The starting design is a 123-residue nanobody set against the strands of the Brix domain of Drosophila melanogaster ribosome biogenesis protein BRX1 homolog. All structures and binding outcomes here are computed, not measured.

Target: QRVLVFSARGISHRDRHLMKDIKTLMPHHRPESKMERSKTLSVVNEMCEMKHCNKAMLFEGRRKRDLYMWISNTSGSTGPSAKFLIENIHTMAELKMTGNCLRGSRPLLSFDSKFDELPHLKLLKELFVQTYSVPNHHPKSQPFVDHVFTFTYLDKRIWFRNFQILSEDGGLSEVGPRYVMNPVKIFDGSFT

Starting nanobody: QLQLVESGGGLVQAGGSLRLSCTASGFSLAMGWFRQGPGKEREFVASIIGVLGKTYYADSVKGRFTISRDNAKNTLYLQMNSLKSEDTAVYYCAALQFSSRYSARDLDSYDYWGKGTRVTVSS

Computed backbone of the complex, before any changes:
Amino acid sequence: QRVLVFSARGISHRDRHLMKDIKTLMPHHRPESKMERSKTLSVVNEMCEMKHCNKAMLFEGRRKRDLYMWISNTSGSTGPSAKFLIENIHTMAELKMTGNCLRGSRPLLSFDSKFDELPHLKLLKELFVQTYSVPNHHPKSQPFVDHVFTFTYLDKRIWFRNFQILSEDGGLSEVGPRYVMNPVKIFDGSFT
Amino acid sequence: QLQLVESGGGLVQAGGSLRLSCTASGFSLAMGWFRQGPGKEREFVASIIGVLGKTYYADSVKGRFTISRDNAKNTLYLQMNSLKSEDTAVYYCAALQFSSRYSARDLDSYDYWGKGTRVTVSS
Repeated sequence: QRVLVFSARGISHRDRHLMKDIKTLMPHHRPESKMERSKTLSVVNEMCEMKHCNKAMLFEGRRKRDLYMWISNTSGSTGPSAKFLIENIHTMAELKMTGNCLRGSRPLLSFDSKFDELPHLKLLKELFVQTYSVPNHHPKSQPFVDHVFTFTYLDKRIWFRNFQILSEDGGLSEVGPRYVMNPVKIFDGSFT
Repeated sequence: QLQLVESGGGLVQAGGSLRLSCTASGFSLAMGWFRQGPGKEREFVASIIGVLGKTYYADSVKGRFTISRDNAKNTLYLQMNSLKSEDTAVYYCAALQFSSRYSARDLDSYDYWGKGTRVTVSS
């Protein structure tokens, strides 16, 4: 499983830093050049086929202020897909990282219990697991878990955080990035 | 505001067993038990990191106490076996929600605390 991770035009420098941080956490990603604004989002399905990706994560900006992120299951254009307004970004650099996270290691994914209760969160949980999890036997993956991605449901928003698991004292150190996903729309198809 | 409610405290004979529960009103990445005995400072007993199931114990309780969590119910447990008079204390449930740095033994790592449940071990 590979995830195409890229942007449309119009994202800010800070938005690009977030996208870079996320790419660092996803060794199974494939990058792509910026998508021209004139193209319809359905073209992402074709790009995924050409790049042998079955998932997409697309960042698009609006008026240089708002950042939207799409996550989609693009395999056979089946979906689902989801659009989020991204809020409260803290990049790894802005968090002044105090821990280290092995690049390419497989994360453990921790979900709020609401992800097993609310119907739209059940669907999003499946999509997040398929997108953020590093596949078994991926050439760049490490054989052990040293960090955890947390997905917390608060104020009708999904809070993403990333913690390094410390070997001593049963500790955790947040390494980032940190951002909030405000669900805008969930679609039955891929970008449709 | 995360709410933590402990239960299961009581009077028990030395060598006996007791199970404490703590129900949380929402998600918590890590939870722990602390206790405060007569005339003592609050001290670490045990902790568990959420879905990882990774547990940590104070030396004084290792091998006798078992911490566990039911993630679906947001409920933390402490099974206390082979109880000693030194285990007499008010036991507090604690939870992490917002802090960026967590160390199981550090009181300041925990964002929320319960009101406690009293355990008395008679000799």

Numbering runs sequentially along each chain, without an antibody scheme. Binder Leu29, Ile49, Val51 and Leu52 cover a largely hydrophobic patch that includes target Leu108, Phe163, Ile165 and Leu172. In the binder's CDR3 loop, the backbone of residues 97 to 99 hydrogen-bonds to target Arg161, while Ser100 and Tyr102 pair backbone to backbone with target Glu174 and Leu172, respectively. Each round modifies the template, the best design so far.

Round 1 tries S99R, which is predicted to be neutral, so the template stays. Either residue bonds to target Arg161 through its backbone, which may explain why the larger, charged side chain makes little difference.

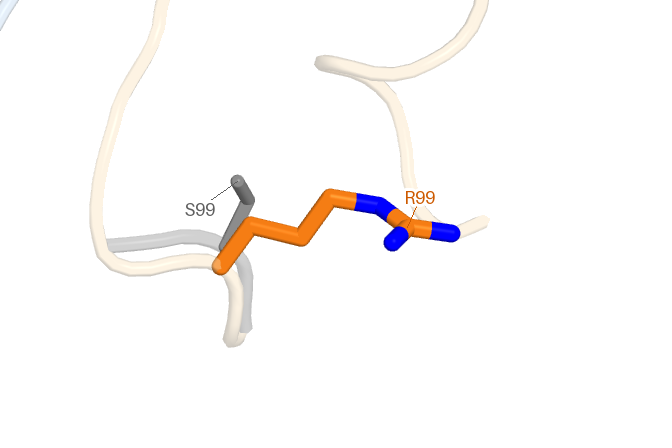
S99R, with no target residue near enough to draw; close-ups show the old side chain in gray, the new in orange and target residues in blue. The close-ups each come from a single predicted structure, whose polar contacts are dashed; the text counts only contacts that most of the models share.

Round 2 combines F98Y, S100W and S103R, and predicted affinity falls. Binder Tyr98 adds contact with target Leu154, and binder Arg103 forms a salt bridge with target Glu168. Binder Trp100 keeps its backbone pairing and reaches target Thr98, but gives up serine's hydrogen bonds to target Glu174 and Arg178. The added contacts do not translate into a better design.

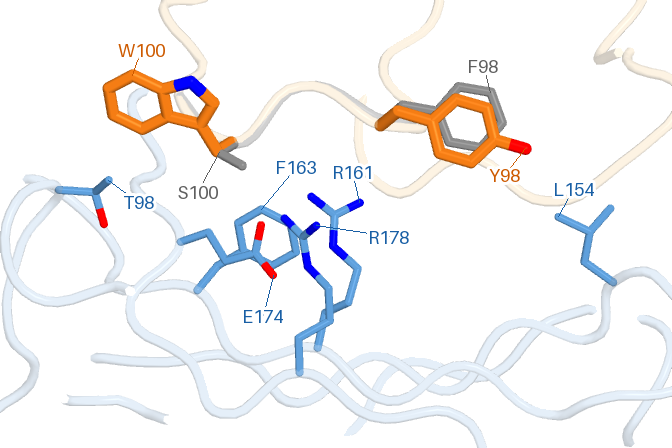
S100W and F98Y among target Thr98, Leu154, Arg161, Glu174 and Arg178.

Round 3 pairs L52I with S99R and is predicted to bind better, so both enter the template. Binder Ile52 retains target Leu108 and Ile165 and adds Val148, while binder Ala104 gains a backbone bond with target Gly170. Since S99R alone is neutral, L52I is the likely cause: branching nearer the backbone may fit this hydrophobic patch better.

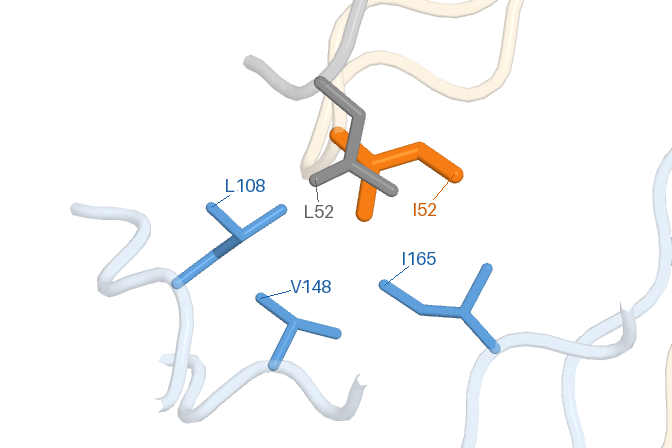
L52I beside target Leu108, Val148 and Ile165.

With I52L, S100G and Y102N in round 4, predicted affinity falls sharply. The binder cannot be placed reliably, leaving no new contacts to read. The swaps undo the isoleucine, make the backbone facing target Glu174 more flexible and take a ring off target Leu172; any could contribute.

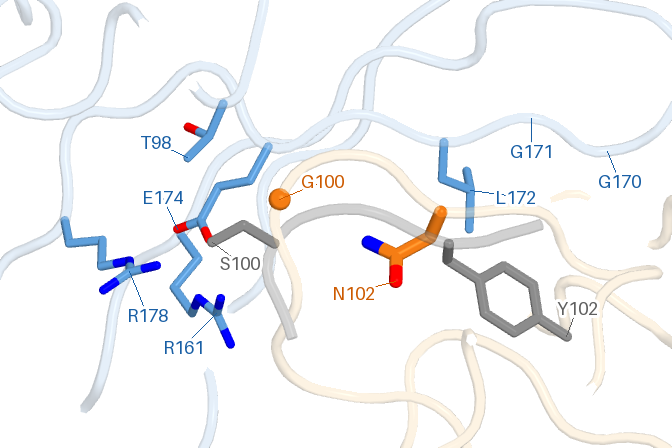
S100G and Y102N near target Gly170, Leu172, Glu174 and Arg178.

Round 5, Y102F alone, is predicted to stabilize the complex and becomes the template. Binder Phe102 keeps the packing and backbone bond with target Leu172, and touches target Gly171 instead of Gly170. Binder Ile52 now reaches target Leu172 too. Only a hydroxyl is removed, suggesting that this site prefers a wholly nonpolar ring.

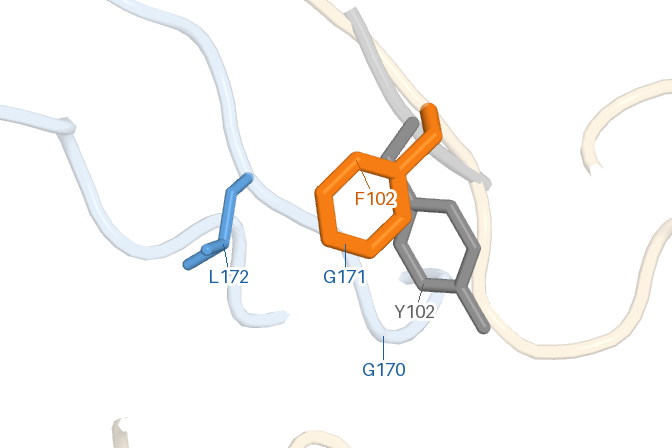
Y102F beside target Gly170, Gly171 and Leu172.

Round 6 brings V51P, S100T and F102I, and scores below the template. Binder Pro51 trades target Ser110 for Val148 and Leu172. Binder Thr100 keeps the backbone pairing without serine's side-chain bonds, and binder Ile102 holds target Leu172 but not Gly171. The cost cannot be assigned to one swap.

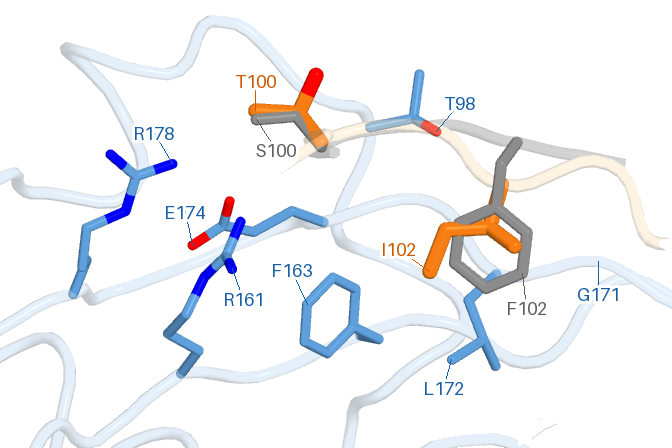
S100T and F102I with target Gly171, Leu172, Glu174 and Arg178.

In round 7, V51H, S100Y and A104H are predicted to be strongly deleterious. No dependable arrangement of the complex emerges. Compact residues that faced target Ser110, Glu174 and Gly170 all become rings, so crowding is plausible.

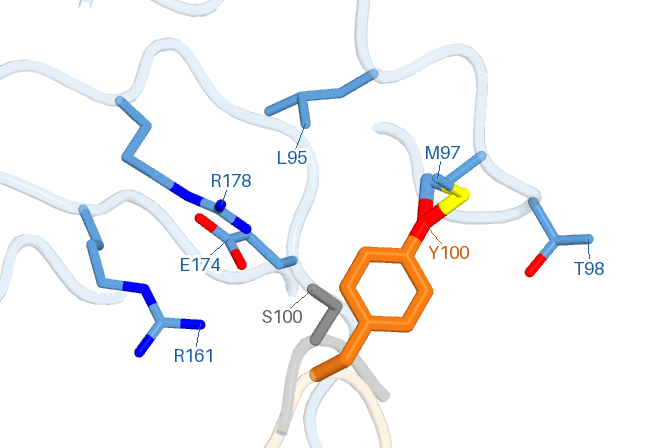
S100Y among target Leu95, Met97, Thr98, Glu174 and Arg178.

Round 8 tests V51Y, F98Y and F102M, and is predicted to bind far worse. In the template, these positions touch target Thr150, Leu154 and Leu172, respectively. Added hydroxyls, extra bulk or a flexible chain replacing a ring could disturb that packing, but the modelled placement is too uncertain to tell.

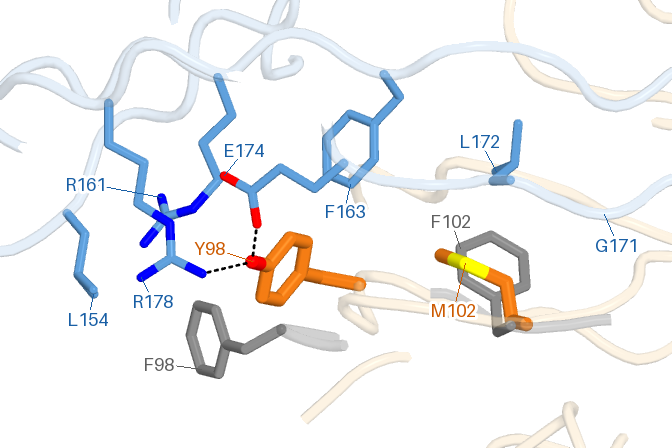
F98Y and F102M near target Leu154, Arg161, Phe163 and Leu172.

Predicted affinity falls with R99E and F102L in round 9. Binder Glu99 bonds to target Arg161 through its backbone, with no salt bridge despite the opposite charges. Binder Leu102 keeps target Leu172 but loses Gly171, as isoleucine does, hinting that an aliphatic chain is an imperfect substitute for the flat ring.

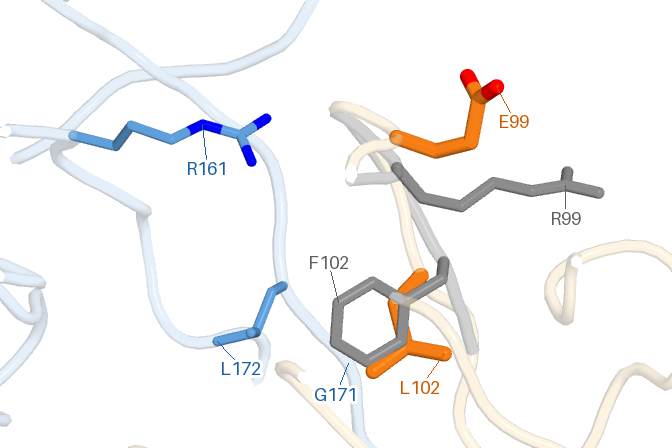
F102L and R99E with target Arg161, Gly171 and Leu172.

Round 10, F27H with S100Y, scores far below the template. Binder His27 leaves target Thr152 to hydrogen-bond with Asp112 and Ser113. Binder Tyr100 lies against target Met97 and Arg178 without serine's side-chain bonds. Meanwhile, binder Phe98 loses target Leu154 and Arg161, suggesting that the new contacts come at the expense of CDR3's seating.

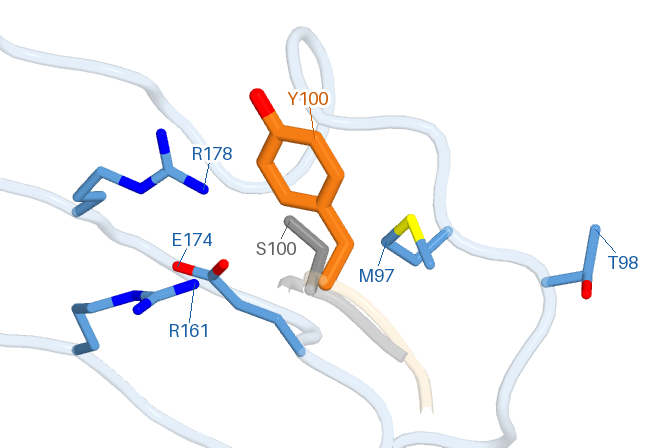
S100Y beside target Met97, Thr98, Arg161, Glu174 and Arg178.

Round 11 makes V51P, K54S and S100T, which together are predicted to destabilize the complex. Binder Pro51 again exchanges target Ser110 for Val148, and neighbouring binder Ile52 loses target Leu172, perhaps because proline constrains the loop. Binder Thr100 keeps only its backbone pairing, and position 54 makes no lasting contact either way.

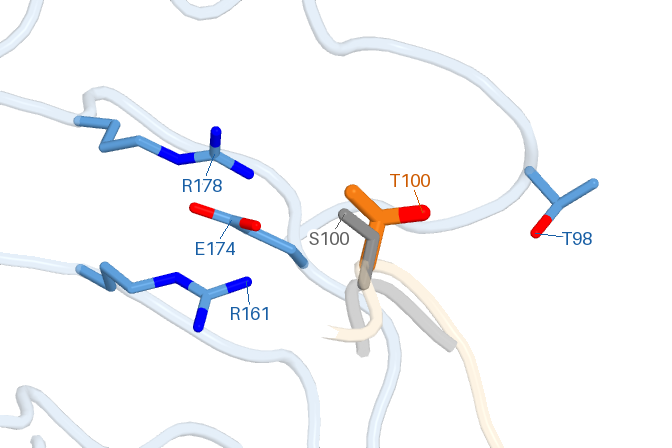
S100T near target Thr98, Arg161, Glu174 and Arg178.

Round 12 introduces I49Y and R101T, and predicted affinity falls steeply. Binder Thr101 preserves arginine's contacts with target Ser173. Binder Tyr49 adds hydrogen bonds to the backbone of target Gly170 and Gly171, but binder Ala104 loses its bond to that same Gly170, and binder Ile52 loses target Leu172. The larger ring may be displacing its neighbours.

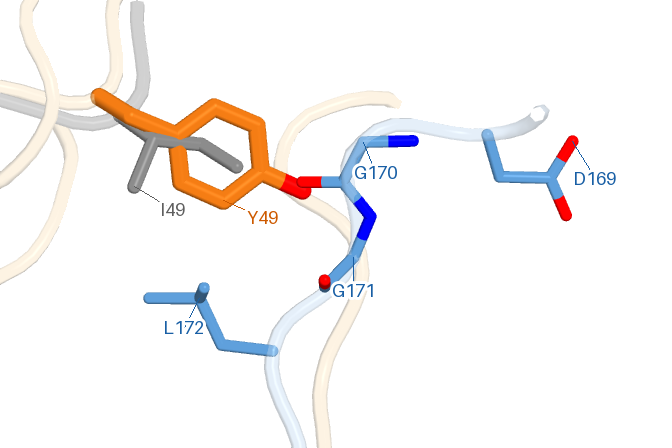
I49Y beside target Asp169, Gly170, Gly171 and Leu172.

F98L and S100T, in round 13, are predicted to be deleterious. Both positions keep their backbone bonds, but binder Leu98 no longer reaches target Leu154, and binder Thr100 lacks serine's side-chain bonds. The reach of the phenyl ring may matter, though F98L is not tested alone.

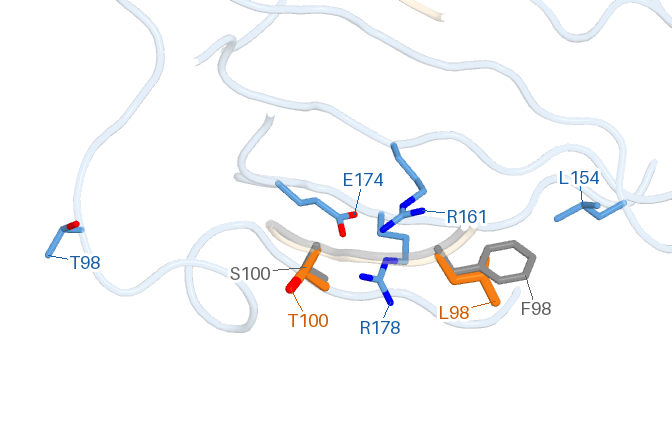
S100T and F98L with target Leu154, Arg161, Glu174 and Arg178.

Round 14 combines G50V, G53D and S100T; predicted affinity rises, and all three join the template. The contacts do not explain this. Binder Val50 and Asp53 have no persistent target partner, and binder Thr100 retains only the backbone pairing with target Glu174. Replacing flexible glycines might steady the loop carrying binder Val51 and Ile52, but no swap is isolated.

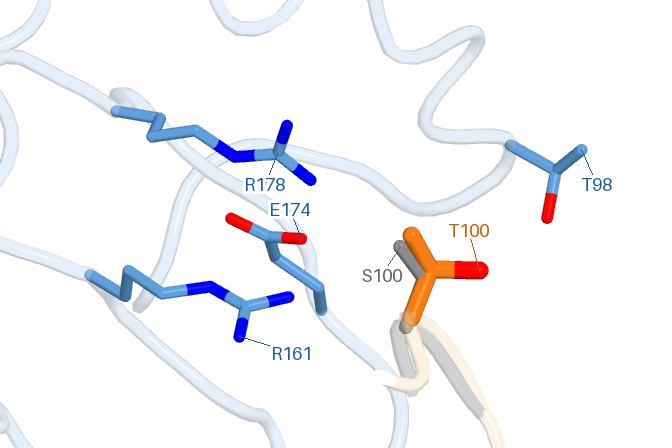
S100T among target Thr98, Arg161, Glu174 and Arg178.

Round 15 tries I52M, F98Y and R99W, and scores far below the template. Binder Met52 loses target Val148, binder Tyr98 loses target Leu154, and binder Trp99 only grazes target Arg161 and Phe163, its backbone bond gone. A salt bridge gained between binder Arg105 and target Asp169 apparently cannot compensate.

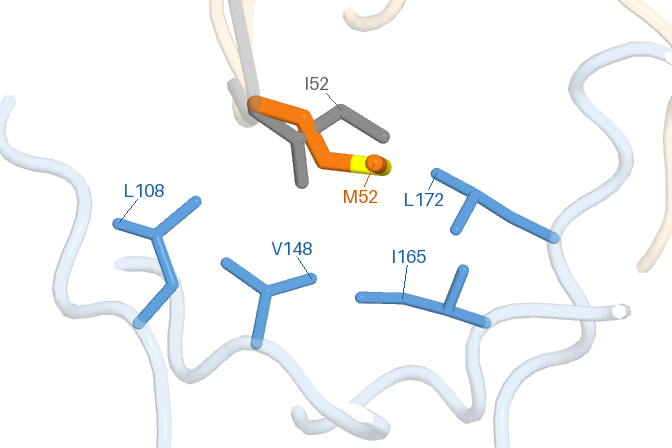
I52M beside target Leu108, Val148, Ile165 and Leu172.

The best design overall is the round 14 template, carrying G50V, L52I, G53D, S99R, S100T and Y102F. It is predicted to bind far better than the start, with a confidently modelled interface.

Final nanobody: QLQLVESGGGLVQAGGSLRLSCTASGFSLAMGWFRQGPGKEREFVASIIVVIDKTYYADSVKGRFTISRDNAKNTLYLQMNSLKSEDTAVYYCAALQFRTRFSARDLDSYDYWGKGTRVTVSS

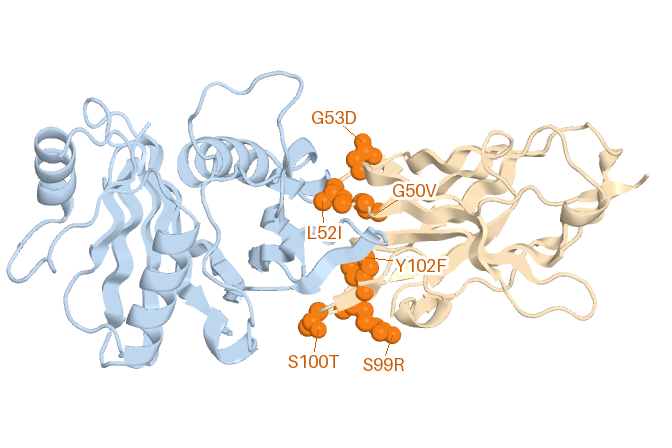
The whole final complex, with the target pale blue, the binder pale orange and side chains that differ from the start as orange spheres.

For this target, the predictions favor closely fitted nonpolar side chains beside a run of backbone hydrogen bonds. The best-supported choices are binder Ile52, against target Leu108, Val148, Ile165 and Leu172, and binder Phe102, on target Leu172. Evidence from combined swaps also favors keeping binder Ile49 by target Gly170 and Gly171, binder Val51 by target Ser110 and Thr150, and binder Phe27 and Phe98 on target Thr152 and Leu154. Binder Val50, Asp53 and Thr100 are favored as a set.

The CDR3 backbone should stay bonded to target Arg161, Gly170, Leu172 and Glu174, with serine or arginine at binder position 99 and a small serine or threonine at 100. Judging again from combinations, the binder substitutions to avoid are rings at 49 or 51, glycine or aromatics at 100, tyrosine at 98 and nonaromatic residues at 102. Extra salt bridges to the target's acidic Glu168 or Asp169 are not enough to rescue predicted affinity in the variants that gain them.